Interviewer: The target is a RidA family protein from Actinomycetes: MERQIVRTASRYEVSESFVRALAIDDLILVSNTSGRDYDKQEMSSTVEGQTNQALDNISRSLEALGSSLEDVVRRVVTIPDPANAVEVMRIVGERFTNANATNTVICSPLGGPEYHVEIEVTAYRGIRDADTTTVQI

The starting nanobody is: QVQLVETGGGLVQPGGSLKLSCAASGSISSFNDFGWYRQAPGKQRELVATMISGRSYYSEDSVKGRFTISRDNAKNTVYLQMNSLKPEDTAVYYCNAYKYDGSVKSYWGQGTQVTVSS

The predicted pose of the binder on its target:
């Protein structure tokens, strides 16, 4: 069994003692991810900007572990203002095309008023190539 | 418009010390948080030390024992004291400051070179 860790330039990984992503063999856990640009250390004021950046951050972490958004099996999207949920989930839906992930949406405060969205994902490396059976109910 | 200027870099022998300074053109009390980053040739920029809500954090235990981030509001300056320097500390060091205003805005200095070599 092997553990792989992804770290970024995020100050909070140090101050709060967490890693950006962690793989245990093919199981990948990605920490709750904001729309902060880790290279520039900036975050957009817009819902769309933060949502796209959060998904880019997640995608970058998965790619560092040999995976992609198409390997995501579960996502949790936290949106402090319910009025933004339709816009956020439209963008999420477009980015997760063909991922077949399970989904949770939560409307809850985040760590400060500047945060409009955070996204947590679980992935299984290579699941995108697995045979899929669909059961209609 | 805010500018950050790093000074205090230079050439030092292993085991030596340097104190980096980051002077701001505006008041540093208007910023929320600070950081020091470094970038060695061919590598990505990495966090060295940060100050969040007045508390200091360090990227590794080896840095924490050798490096200290501090601020002096009266001098409008953020510092990085670097002791027991090693060749692997050779890099360009960047000061970074953050302002929260409905977004997160980040300001970077130009960097100062630190070279640890015998």

Designer: Every structure and binding effect here is computed, not measured.

Interviewer: Numbering sequentially along each chain, the first design changes the binder's D to N at position 33 and N to H at position 96. D33 grazes the target's R11 and Y12, and N96 its Q41. What happens to the bound state?

Designer: It is predicted to be greatly destabilised, with no reliable placement on the target. Such faint original contacts don't explain why.

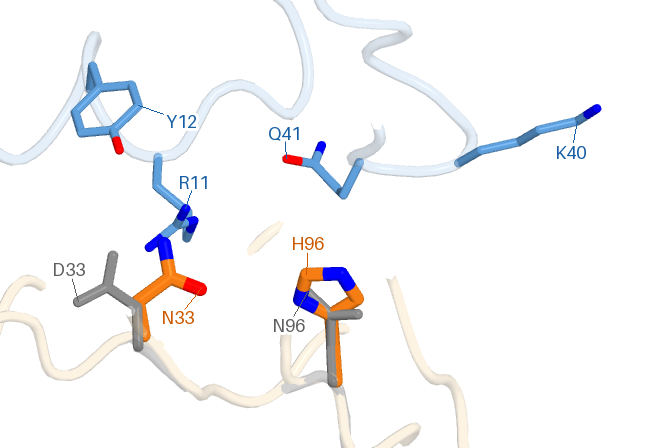
D to N at position 33 and N to H at position 96, overlaid on the earlier pose near target R11, Y12 and Q41, with old side chains gray, new ones orange and the target blue. Only one of the repeated predictions is pictured each time, with dashes for its possible hydrogen bonds; the discussion ignores those that don't recur across predictions.

Interviewer: Next are T to D at position 50 and G to T at position 102. T50 rests against the target's R11, and G102 skims its S45 and E114. Does binding go down?

Designer: Yes, predicted binding falls. D50 forms a salt bridge with R11 and T102 stays peripheral, but the binder's Y98 loses its hydrogen bonds to target R11 and Q41. The new charge pair may not repay the rearrangement.

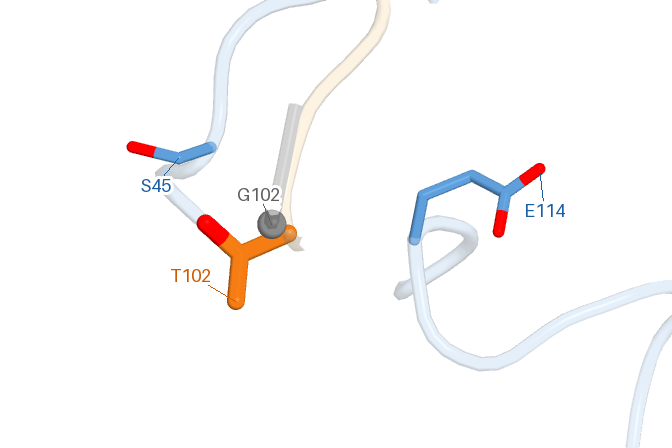
G to T at position 102, with target S45 and E114.

Interviewer: Take D to W at position 33, near the target's R11 and Y12, and S to R at position 103, which touches its S45. Would this bind less well than the baseline?

Designer: Far less well, by prediction, and its position is uncertain. Either larger side chain might crowd the interface.

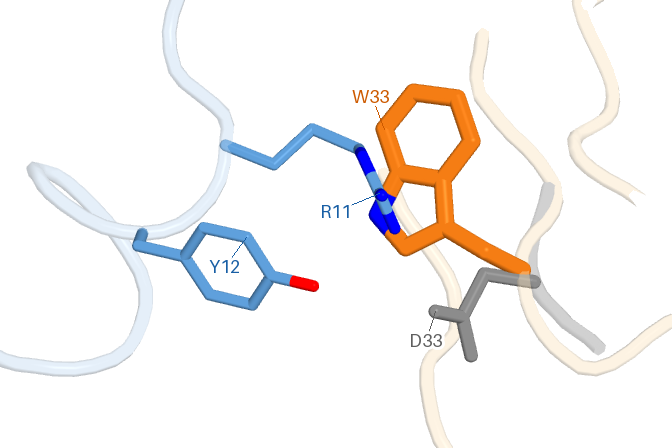
D to W at position 33, overlaid on the earlier pose beside target R11 and Y12.

Interviewer: Now come I to W at position 52 and S to K at position 106. I52 contacts the target's Y12, while S106 touches its Q41 and hydrogen-bonds to its K40 backbone. Does this retain, exceed or fall short of baseline binding?

Designer: It falls far short in the prediction, without a dependable binding arrangement. Tryptophan may be too bulky, or lysine may disrupt serine's short backbone bond.

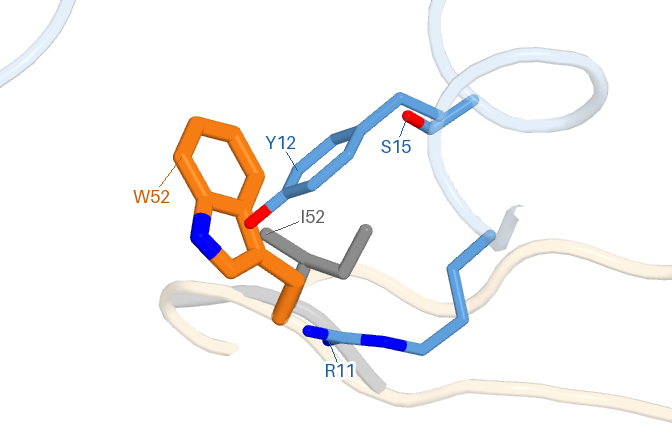
I to W at position 52, overlaid on the earlier pose near target R11, Y12 and S15.

Interviewer: Consider Y to D at position 100 and V to E at position 104. Y100 hydrogen-bonds to the target's Y12. V104 touches its R36, E42 and M43, pairing backbones with M43. How is the bound state affected?

Designer: Its modelled stability is about the same, so the baseline stays. E104 makes a salt bridge with R36, but both new acids approach the target's negative E114. Attraction and repulsion may cancel.

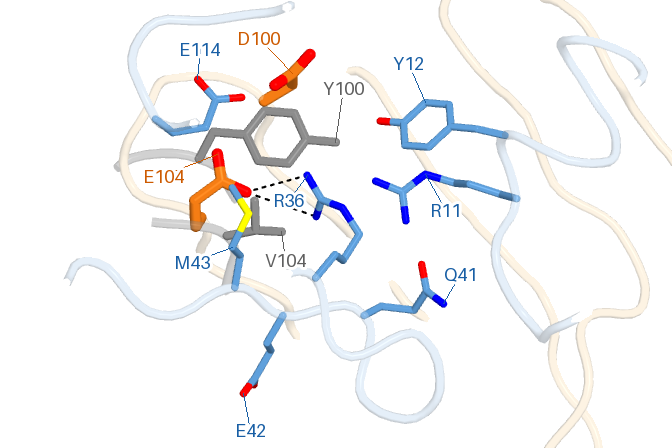
V to E at position 104 and Y to D at position 100, with target Y12, R36, M43 and E114.

Interviewer: What about F to L at position 34, which brushes the target's R11, with V to Q at position 104, beside its M43? Does binding drop?

Designer: No, predicted binding stays level, and neither edit is kept. L34 makes no lasting contact, while Q104 lies against target M43 and E114. Position 104 seems to tolerate polar side chains.

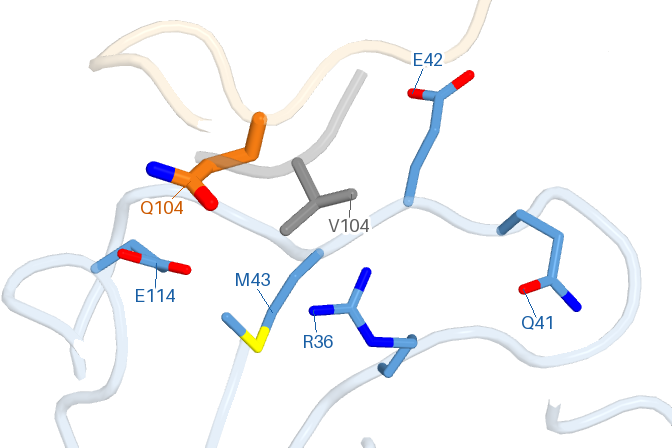
V to Q at position 104, with target R36, M43 and E114.

Interviewer: Another design combines D to Q at position 33, G to R at position 102, S to V at position 103 and V to Y at position 104. On the target, D33 lies near Y12, G102 and S103 by S45, and V104 against M43. Would it bind less well?

Designer: Yes, it is expected to. Q33 hydrogen-bonds to Y12 and Y104 keeps the M43 backbone pairing, but R102 and V103 hardly reach the target. The binder's Y98 and Y100 lose their bonds to R11 and Y12, perhaps because a bulkier CDR3 loop sits differently.

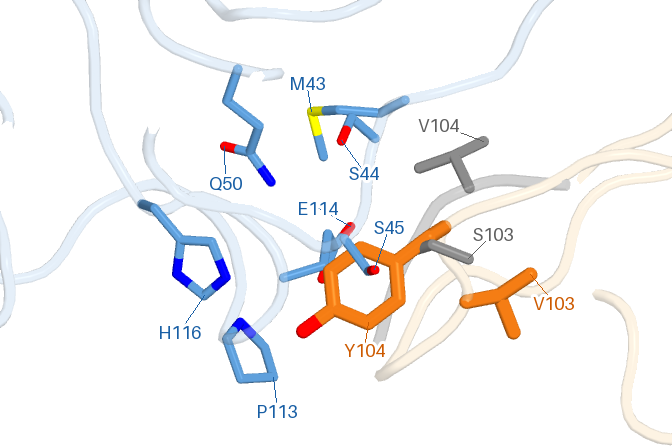
V to Y at position 104 and S to V at position 103, with target M43, S45 and E114.

Interviewer: Then there are Y to H at position 57, which contacts the target's S15, and S to D at position 106, which bonds to its K40 backbone. Is baseline binding retained?

Designer: The prediction falls short. H57 touches target V14 and S15, and D106 forms salt bridges with R11 and R36. However, the K40 bond disappears, as do the binder's Y98 bonds to R11 and Q41. Those losses may outweigh the charge pairs.

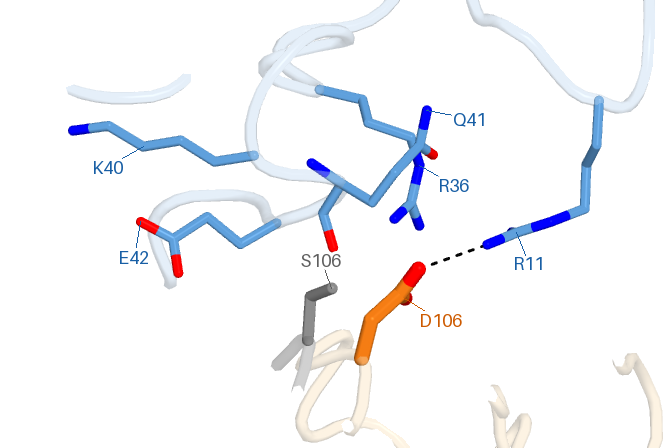
S to D at position 106, with target R11, R36, K40 and Q41.

Interviewer: Suppose we change T to E at position 50, against the target's R11, and S to Y at position 59, just reaching its V14. What becomes of the bound state?

Designer: It is heavily destabilised in the model, which finds no trustworthy fit. Both replacements are larger and may lack room beside that target helix.

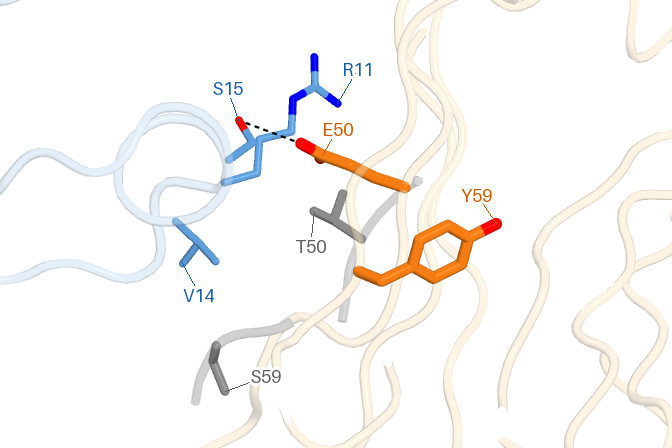
T to E at position 50 and S to Y at position 59, overlaid on the earlier pose near target R11 and V14.

Interviewer: Next are Y to T at position 98 and Y to M at position 100. Y98 lies against and hydrogen-bonds to the target's R11 and Q41, and Y100 bonds to its Y12. Does binding go down?

Designer: No, predicted binding goes up, and this becomes the baseline. T98 keeps a bond to R11, and M100 settles against target E114. The binder's D33 now bonds to Y12 and its Y37 to Q41, which its N96 also touches. Removing two large rings may let these neighbours move closer.

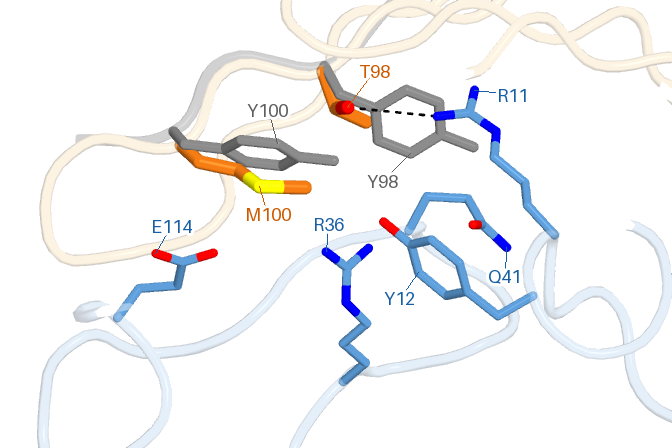
Y to T at position 98 and Y to M at position 100, with target R11, Y12, Q41 and E114.

Interviewer: On that baseline come N to D at position 32, M to I at position 100, G to S at position 102 and S to G at position 103. N32 has no stable contact, M100 touches the target's E114, G102 skims its S45 and E114, and S103 meets S45. Would this bind less well?

Designer: No, it is predicted to bind better, and all four edits carry forward. I100 keeps the E114 contact, S102 and G103 touch only lightly, and D32 makes no steady contact. The binder's I52 gains contact with target R11, while its T98 loses the bond there. Compact residues may help the loop fit, but no single edit can be credited.

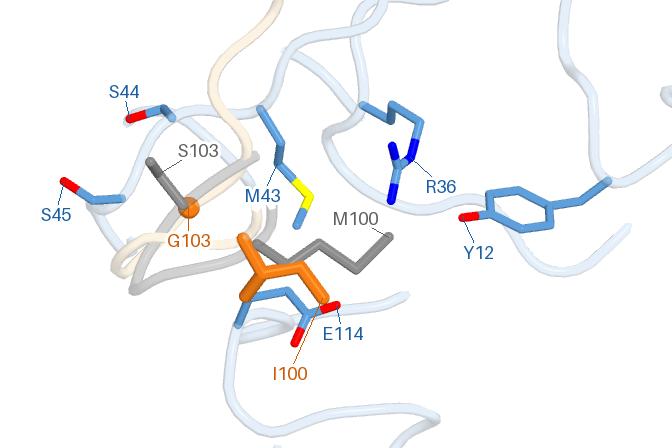
S to G at position 103 and M to I at position 100, with target M43, S45 and E114.

Interviewer: Now take G to L at position 35, which grazes the target's R11, and S to R at position 102, near its S45, E114 and H116. How does this compare with the new baseline?

Designer: Predicted binding falls far short, with no credible placement. Glycine may leave space that R11 needs, though arginine at 102 could also be responsible.

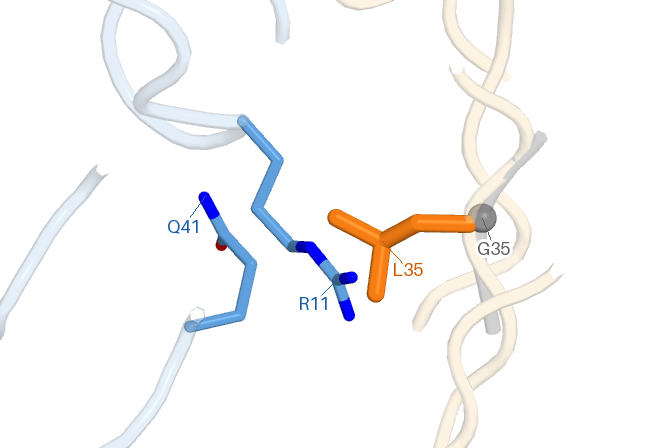
G to L at position 35, overlaid on the earlier pose near target R11 and Q41.

Interviewer: Consider Y to K at position 57, T to E at position 98, S to Y at position 102 and S to E at position 106. On the target, Y57 touches S15, T98 brushes R11 and Q41, S102 skims E114, and S106 bonds to the K40 and Q41 backbones. What is the effect on the bound state?

Designer: It is predicted to be much less stable, and the arrangement is unclear. Losing serine's backbone bonds is one possible cause among several.

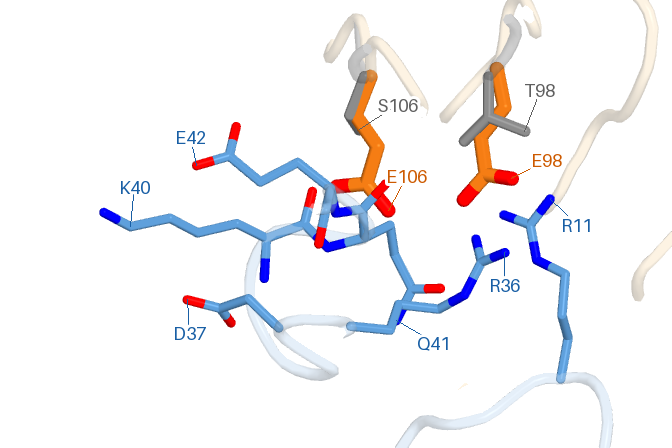
S to E at position 106 and T to E at position 98, overlaid on the earlier pose near target R11, K40 and Q41.

Interviewer: What about Y to K at position 58, on the fringe of the target's V14, with S to T at position 106, bonded to its K40 and Q41 backbones? Does binding decline?

Designer: Yes, predicted binding declines. K58 remains marginal, and T106 keeps the Q41 bond but loses the one to K40. The binder's F34 and T50 gain bonds to target R11, while its D33 and Y37 lose theirs to Y12 and Q41. Even threonine's extra methyl may shift the fit.

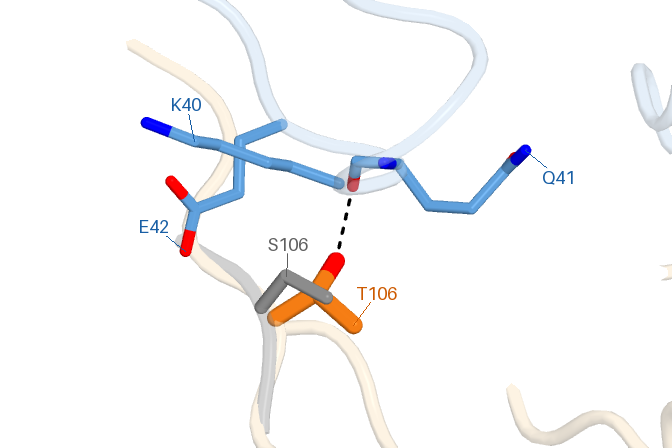
S to T at position 106, with target K40, Q41 and E42.

Interviewer: Take G to Q at position 35 and T to E at position 50. G35 just reaches the target's R11, and T50 rests against it. Would this bind less well?

Designer: Much less well, according to the prediction, which cannot place it reliably. Two longer side chains may crowd R11 despite glutamate's complementary charge.

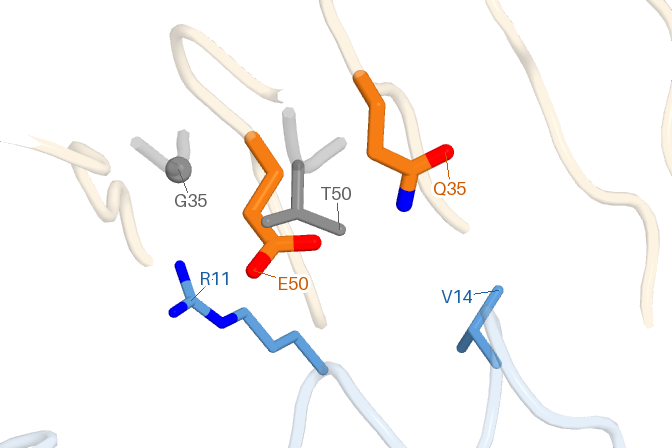
T to E at position 50 and G to Q at position 35, overlaid on the earlier pose near target R11 and V14.

Interviewer: Which design is best overall?

Designer: The one carrying D32, T98, I100, S102 and G103. It is predicted to bind far better than the start, with a confidently modelled interface: QVQLVETGGGLVQPGGSLKLSCAASGSISSFDDFGWYRQAPGKQRELVATMISGRSYYSEDSVKGRFTISRDNAKNTVYLQMNSLKPEDTAVYYCNATKIDSGVKSYWGQGTQVTVSS

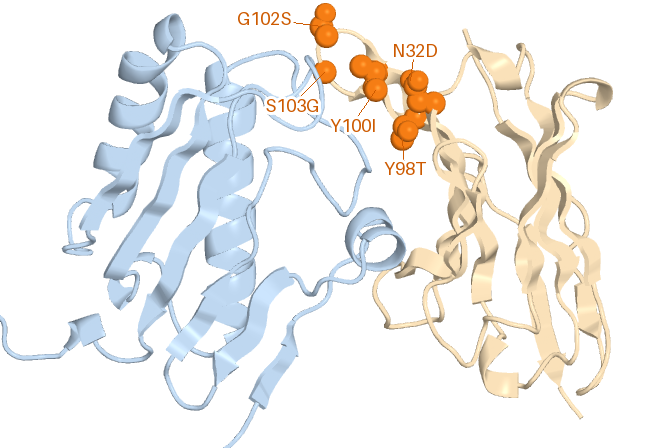
The final complex, with the target pale blue, the binder pale orange and the changed side chains as orange spheres.

Interviewer: What does this target want from a binder?

Designer: The predictions favor gripping two patches. At the target's R11 to S15 helix, they favor hydrophobic contact from the binder's L47, T50, I52 and Y57, with hydrogen bonds from D33, Y37 and N96. At the target's K40 to M43 loop, they favor backbone bonds from the binder's V104, S106 and W108, with Y37 and N96 also meeting Q41. Position 100 suits an aliphatic side chain against target E114, and 98, 102 and 103 suit small residues.

They disfavor enlarging binder position 35, putting acids at 50, or replacing D33 or S106, although those edits always come with others. Salt bridges to the target's arginines never accompany a predicted gain, so close fit appears to matter more than added charge.